# Nanobody substitutions against a Streptomyces YlxR family protein

The target is a YlxR family protein from an unclassified Streptomyces.

Target sequence: MSGRTQARARPERTCVGCRERAAKNELLRIVQKGDACVPDLRGTLPGRGAYVHPVPVCLDLAVRRRALVRALRARTQLDTQALTQMVTGDTT

Starting nanobody, numbered sequentially like the target: QVQLQESGGGLVQPGGSLRLSCAASGSIEEVINYGWYRQTPGNQRELVATINVFGYTKYADSLKGRFTISRENAENTVYLQMNSLKPEDTAIYYCKYLILGESGGIYDYWGQGTQVTVSS

Structure prediction before any mutation:
């Protein structure tokens, strides 16, 4: 009873970095485009999505543990530079 | 294409405050990160602060909480509030926007710079 103040349950997803559940709108959706991971800010890009907290610690965990490759079911290594740039502004 | 212009720089006494603004003109594009950088003569441009579209902020350690980055979603405007200014903060301050292109590529655009001078 007390947990249903909204007419519909808020959609939740699991952050592939820290593995904790969060509201979908708190997470960055990531899709595969070719050999790259691209951010999907509007949630409109086709294909399988993976979700991560838009903070460095969760992105780093997702990359180091290869969680993005697994969640996206990619057959190759993925370029994650765009995600790093989005989250941190680093252009290394 | 995006053109950026900083404003709000100038001459200020130590301990004073300034608020920098950066406004974009041109076509609407998907900005994914905003930043402020500064440069003194003979040195490389250094990070001051960044903010992403989810609100995560990053600051250079040397600022000790004196500066605050913020943004205005409706106008693609980013701000830098600078408090407790010191002579070593004297520099040209630049804004930088990171844009996500339609093909998934990321472009960076830099402003022209605004001079901040903190007199001793």
């Amino acid at each position: 009873m007390s947990g249903r103040t909204q007419a519909r349950a808020r959609p939740e997803r699991t952050c592939v970095g820290c593995r904790e559940r969060a509201a979908k709108n708190e997470l960055l959706r990531i899709v595969q485009k070719g050999d790259a991971c691209v951010p999907d800010l509007r949630g409109t890009l086709p294909g399988r999505g993976a979700y991560v907290h838009p903070v460095p610690v969760c992105l780093d965990l997702a990359v180091r543990r290869r969680a993005l490759v697994r969640a996206l079911r990619a057959r190759t290594q993925l370029d994650t530079q765009a995600l790093t740039q989005m989250v941190t502004g680093d252009t290394t | 294409q995006v053109q950026l212009q900083e404003s709000g720089g100038g001459l200020v006494q130590p301990g004073g405050s300034l608020r920098l603004s950066c406004a974009a003109s041109g076509s609407i594009e998907e900005v994914i990160n905003y930043g402020w950088y500064r440069q003194t003569p003979g040195n490389q441009r250094e990070l001051v602060a960044t903010i992403n579209v989810f609100g995560y902020t990053k600051y250079a350690d040397s600022l000790k909480g004196r500066f605050t980055i913020s943004r205005e979603n409706a106008e693609n405007t980013v701000y830098l509030q600078m408090n407790s200014l010191k002579p070593e903060d004297t520099a040209i301050y630049y804004c930088k926007y990171l844009i996500l292109g339609e093909s998934g590529g990321i472009y960076d655009y830099w402003g022209q710079g605004t001079q901040v001078t903190v007199s001793s």

All structures and binding outcomes here are predicted from models of the complex, not measured.

## The three CDR loops

What does N33->M + L98->H do to the starting nanobody, our first template?

Prediction: The pair is expected to reduce affinity greatly. In CDR1, methionine loses N33's hydrogen bond to the target's M86 backbone. In CDR3, histidine trades packing on target Q85 and G89 for a hydrogen bond to Q85. Binder T50 and N52 also lose their original backbone bonds, although N52 finds another. The disturbed network may explain the loss, and the template stays.

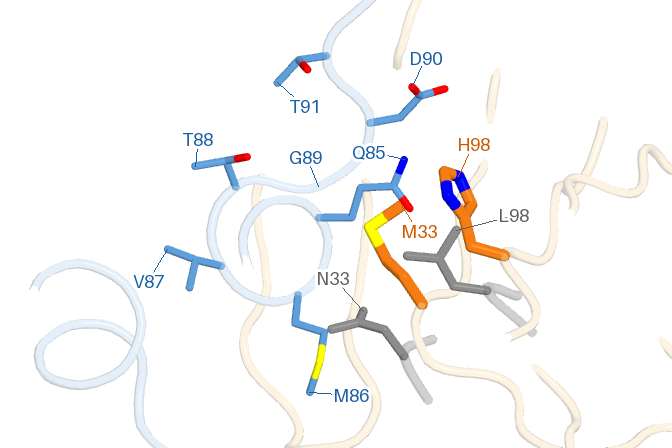
N33->M + L98->H beside target Q85 to T91, with old side chains gray, new ones orange and target residues blue. These views use one predicted model apiece and draw its polar contacts as dashes; the description keeps to bonds found in a majority of the models.

What follows from G104->L in CDR3?

Prediction: The modelled interface improves, and this becomes the template. Glycine only grazes target V38, whereas leucine lies against target K33 and L45. Binder F54 also reaches target E26. A side chain here probably covers surface that glycine leaves open.

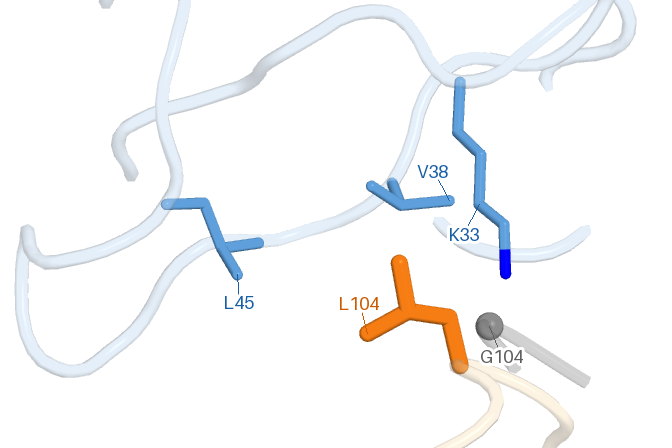
G104->L with target K33, V38 and L45.

How does Y56->R + L100->V fare?

Prediction: It underperforms badly in silico and is dropped. Y56 in CDR2 rests on target V55 and P56, and L100 in CDR3 on target P39. Adding a charge at one nonpolar contact and shortening the other could both hurt, but the variant has no reliable docked structure to inspect.

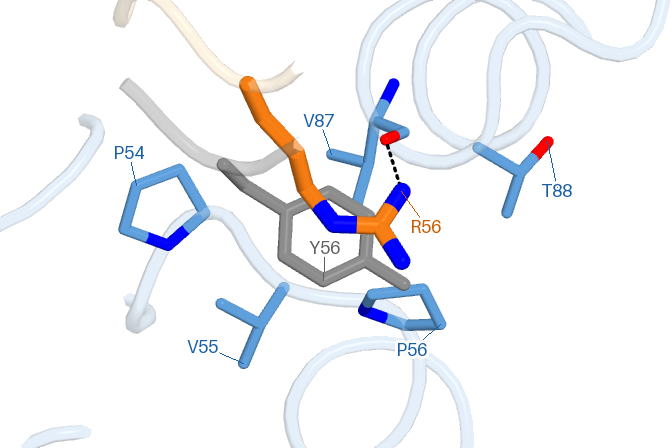
Y56->R with target P54, V55 and P56.

Does I106->L, a swap between isomers in CDR3, matter?

Prediction: It is predicted to be very harmful, so I106 stays. Both side chains touch target A82 and Q85, which leaves the result unexplained locally. Elsewhere, binder N52 loses its hydrogen bond to target V87 and its packing on M86, and binder L98 leaves target G89. The altered branching may shift how the nanobody sits.

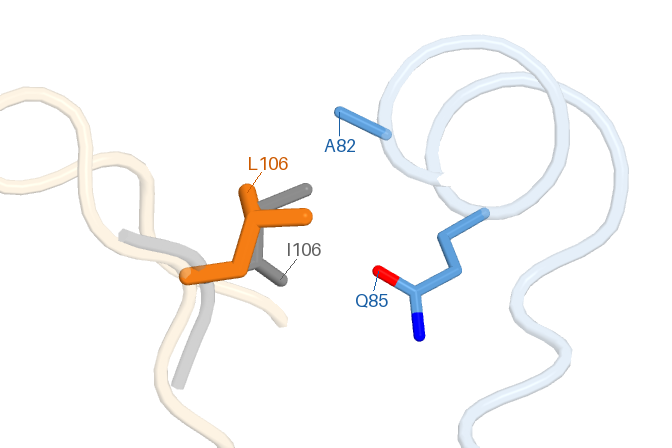
I106->L with target A82 and Q85.

What about I32->V + D108->E?

Prediction: The pair is expected to enhance affinity, and both substitutions enter the template. In CDR1, valine keeps target M86 but gives up L41. In CDR3, aspartate has no lasting contact, while the longer glutamate packs against target T91 and hydrogen bonds to it. That extra reach is a plausible cause, though neither substitution is tested alone.

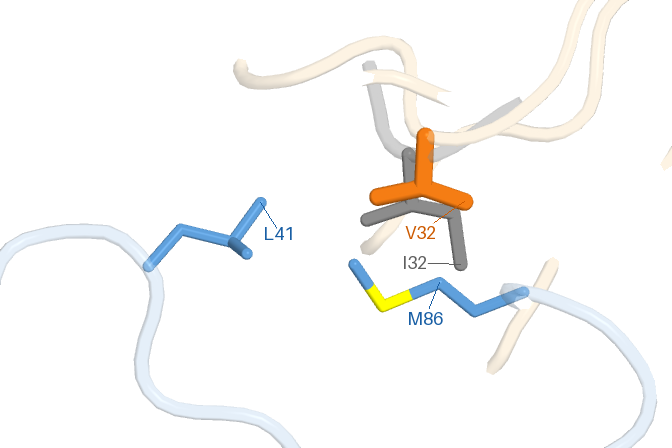
I32->V with target L41 and M86.

## CDR1 and CDR3

What happens with E30->D + V31->I in CDR1?

Prediction: The pair is predicted to be harmless, with no gain to carry forward. Aspartate preserves the salt bridge to target R42 and the contact with L41. Neither valine nor isoleucine at 31 engages the target steadily.

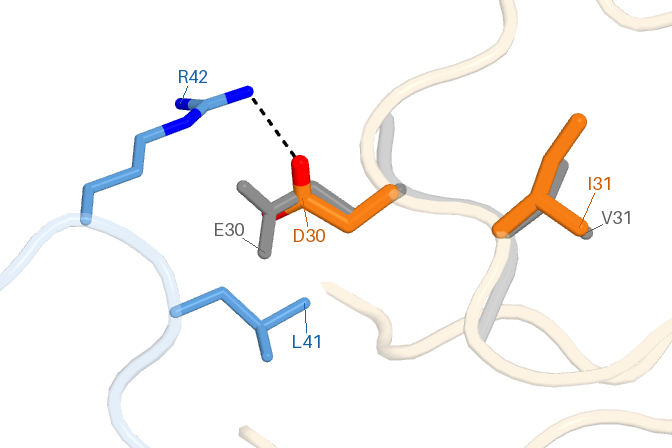
E30->D + V31->I with target L41 and R42.

What does G105->I do in CDR3?

Prediction: The modelled interface holds level, and the template is unchanged. Neither residue settles against the target, although neighbouring I106 switches from target Q85 to M86. Added bulk seems to offer little where it finds no partner.

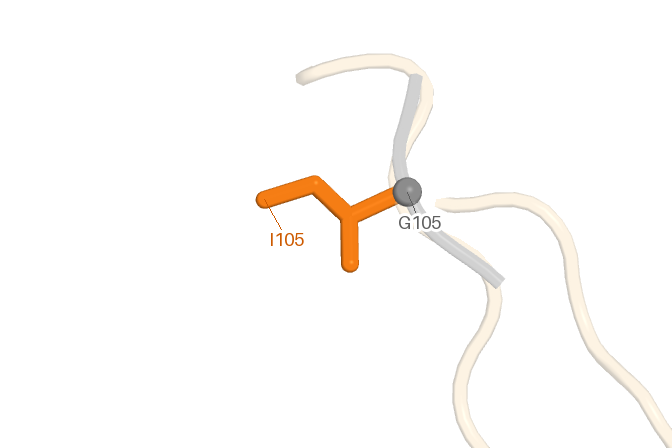
G105->I, with no target residue near enough to draw.

How does CDR3 respond to L98->T + L100->M?

Prediction: The variant underperforms in silico and is set aside. In the template, L98 spans target Q85, G89 and T91, but the smaller threonine keeps only Q85. Methionine retains target P39 and adds L41. Binder N33 also loses its packing on target G89, so thinner coverage there may outweigh the additions.

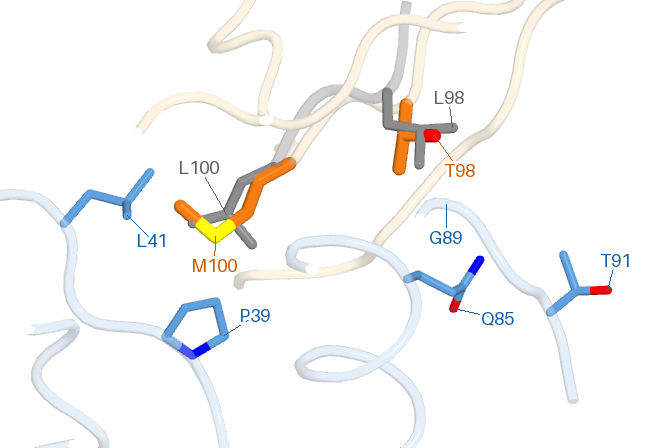
L98->T + L100->M with target P39, L41, Q85, G89 and T91.

And E30->D on its own?

Prediction: Expected affinity is about the same, so E30 remains. The bridge to target R42 and the contact with L41 persist, although binder F54 slips off L41. Either acidic side chain appears long enough to meet the arginine.

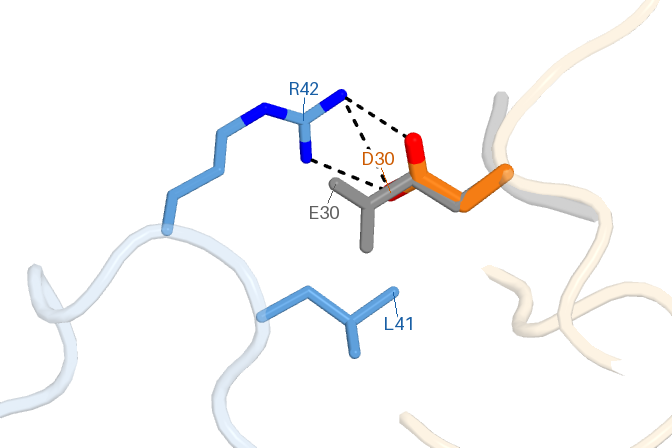
E30->D with target L41 and R42.

What is the effect of Y107->N in CDR3?

Prediction: It is predicted to be harmless and is not adopted. Neither the aromatic ring nor the small amide makes sustained contact with the target, which probably explains the tolerance.

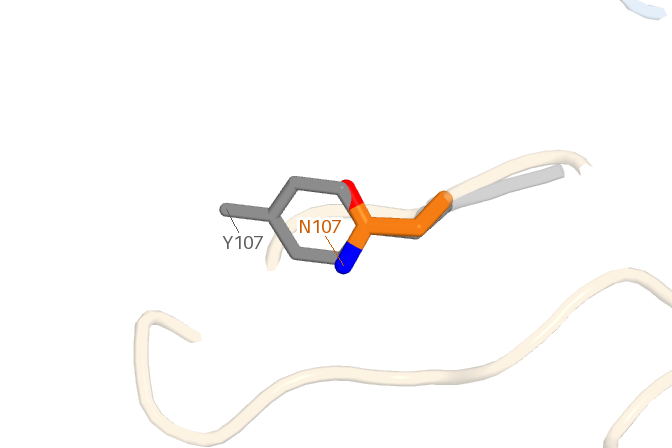
Y107->N, with no target residue close enough to show.

Where does E29->G + N33->S take CDR1?

Prediction: The modelled interface deteriorates sharply, and the template stands. Glycine gives up only a faint contact with target R42. Serine merely brushes target M86 and G89, without asparagine's backbone hydrogen bond. Binder N52 loses its bond to target P54, and binder F54 leaves target E26 and L27. Both replacements of N33 accompany large losses, suggesting that its amide matters, though neither is isolated.

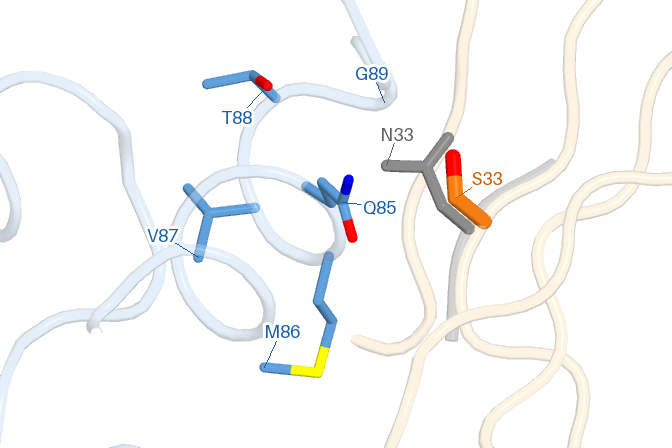
N33->S with target Q85 to G89.

What comes of L100->G in CDR3?

Prediction: It is expected to reduce affinity, so leucine stays. Glycine abandons target P39, and binder L104 loses the contact it has with target V38 in the template. The proline ring seems to need a side chain covering it.

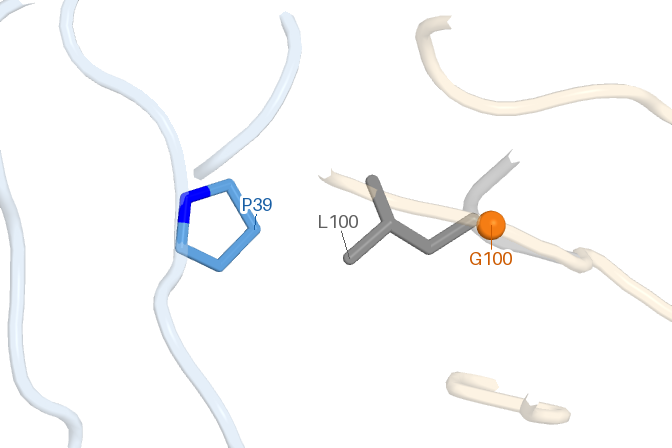
L100->G with target P39.

## CDR2 and CDR3

How does N52->K in CDR2 compare with the template?

Prediction: It is predicted to be severely harmful and is discarded. Asparagine hydrogen bonds to the target backbone at both P54 and V87. The lysine variant cannot be placed with confidence. A long, charged side chain probably cannot reproduce that compact bridge.

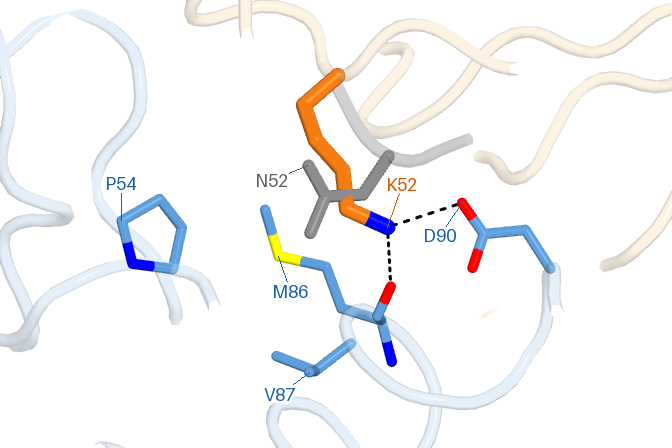
N52->K with target P54, M86, V87 and D90.

What about N52->L + F54->K, both in CDR2?

Prediction: The modelled interface deteriorates, and neither substitution is kept. Leucine touches target M86 and V87, but its side chain cannot hydrogen bond. Binder F54 nestles among target E26, L27, L28, L41, P54 and M86. Lysine retains only P54 and adds a bond to the target's N25 backbone, which seems poor compensation for a largely nonpolar pocket. Either change could contribute.

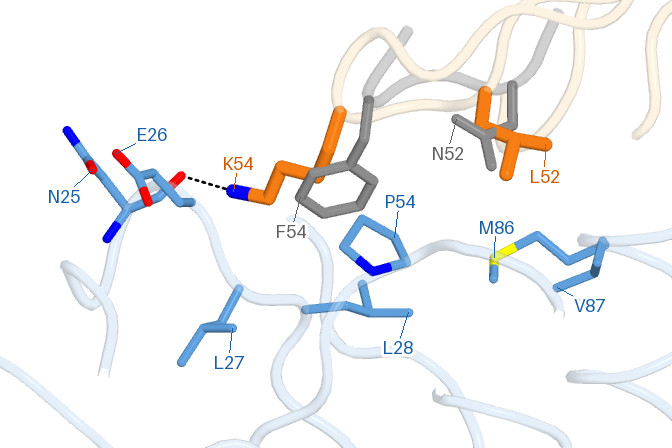
N52->L + F54->K with target N25 to L28, P54, M86 and V87.

What does E30->D + L104->W bring?

Prediction: It performs on a par with the template in silico and is not retained. Aspartate again pairs with target R42. Tryptophan keeps target V38 and L45 but misses K33, so the larger side chain covers no additional residue.

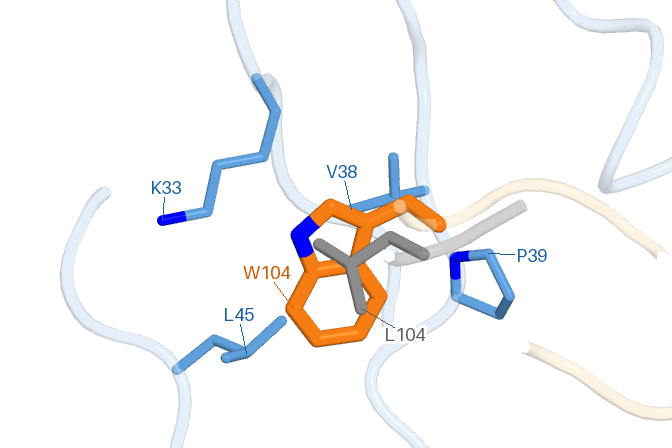
L104->W with target K33, V38, P39 and L45.

What changes with Y56->F in CDR2?

Prediction: Removing the hydroxyl is predicted to be harmless, and tyrosine remains in the template. Phenylalanine lies on target V55 and P56 just as tyrosine does, suggesting that the ring supplies the useful contact.

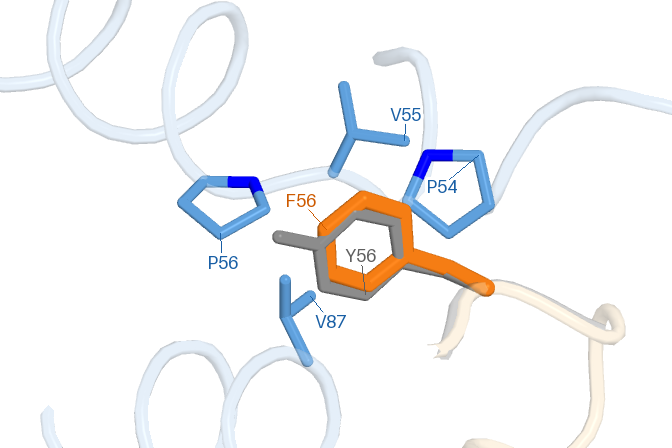
Y56->F with target P54, V55, P56 and V87.

And L100->F in CDR3?

Prediction: Expected affinity hardly moves, so the template stays. Phenylalanine covers target P39 as leucine does. Set beside the glycine trial, this suggests that a sizeable nonpolar side chain is useful here, with no reward for going beyond leucine.

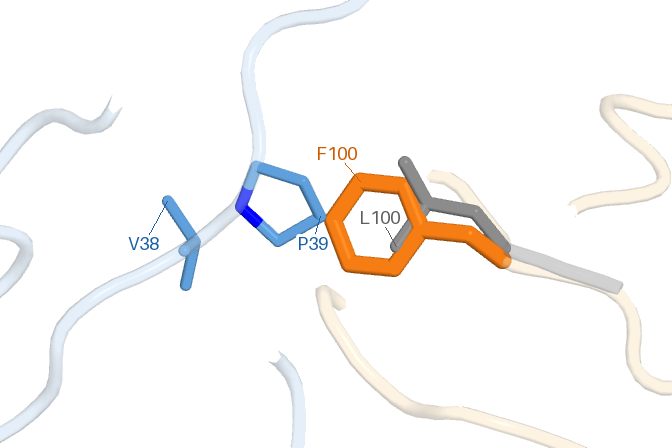
L100->F with target V38 and P39.

## The loops facing target M86 and V38

How does V32->I + L98->Q fare?

Prediction: The pair underperforms heavily in silico and is dropped. In the template, V32 touches target M86, and L98 lies across target Q85, G89 and T91. The variant yields no trustworthy binding arrangement. Since earlier templates dock with I32, suspicion falls on the polar glutamine, but this trial cannot separate the two.

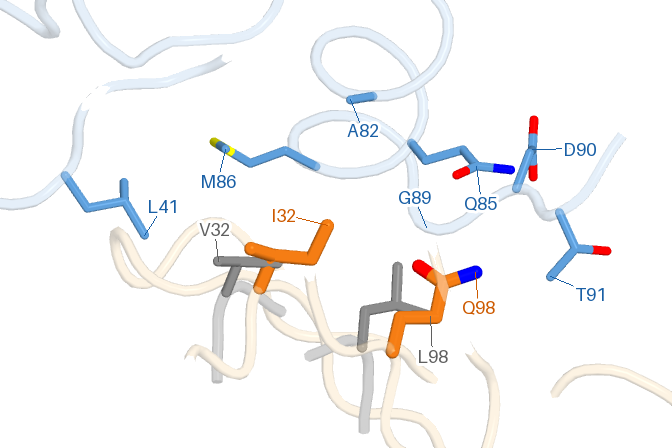
V32->I + L98->Q with target L41, A82, Q85, M86, G89 and T91.

What follows from L104->N in CDR3?

Prediction: It is predicted to be harmless, and L104 stays. Asparagine keeps target V38 while losing K33 and L45. Leucine's earlier advantage over glycine therefore may not depend on those two contacts. Simply having a side chain here, to touch the target or steady the loop, may suffice.

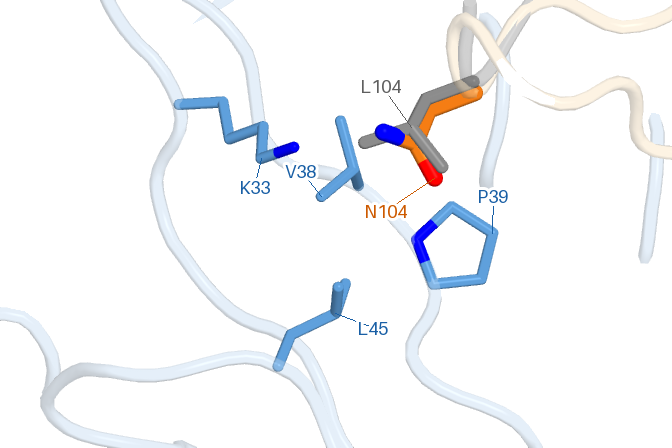
L104->N with target K33, V38, P39 and L45.

## What the target wants from a binder

The best design carries I32->V + G104->L + D108->E. It far outperforms the starting nanobody in silico, and its interface is modelled with confidence.

Final sequence: QVQLQESGGGLVQPGGSLRLSCAASGSIEEVVNYGWYRQTPGNQRELVATINVFGYTKYADSLKGRFTISRENAENTVYLQMNSLKPEDTAIYYCKYLILGESLGIYEYWGQGTQVTVSS

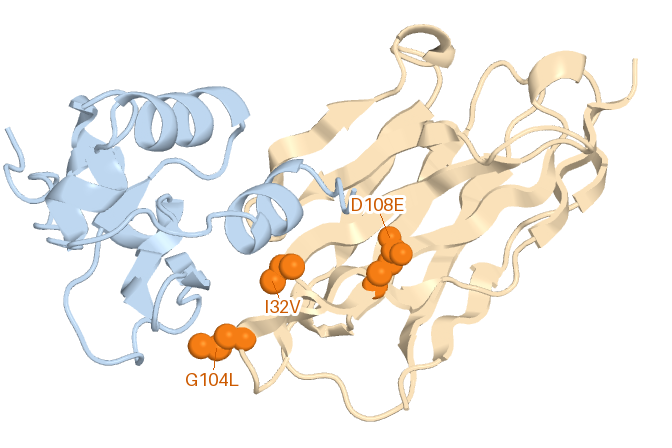
The whole final complex, with the target pale blue, the binder pale orange and the side chains that differ from the start as orange spheres.

The predictions favor compact polar side chains that meet the target's backbone: binder N52 at target P54 and V87, and binder N33 at target M86. Binder K96, never varied, adds a bond to target G89.

Around these, they favor nonpolar packing. Binder F54 fills the pocket around target L27, L28 and L41, and tyrosine or phenylalanine at 56 covers target V55 and P56. In CDR3, L98 spans target Q85, G89 and T91, leucine or phenylalanine at 100 covers target P39, and isoleucine at 106 suits target A82 and Q85.

At the edges, the models favor either acid at binder 30 facing target R42, and leucine, tryptophan or asparagine at 104 near target V38. V32 and E108 are favored as a pair, with E108 reaching target T91. Binder positions 31, 105 and 107 tolerate the substitutions tried.

The predictions argue against lysine at 52, glycine at 100 or 104, and leucine at 106. With less certainty, because the changes come in pairs, they also disfavor replacing N33, putting polar residues at 98, or placing a positive charge at 54 or 56.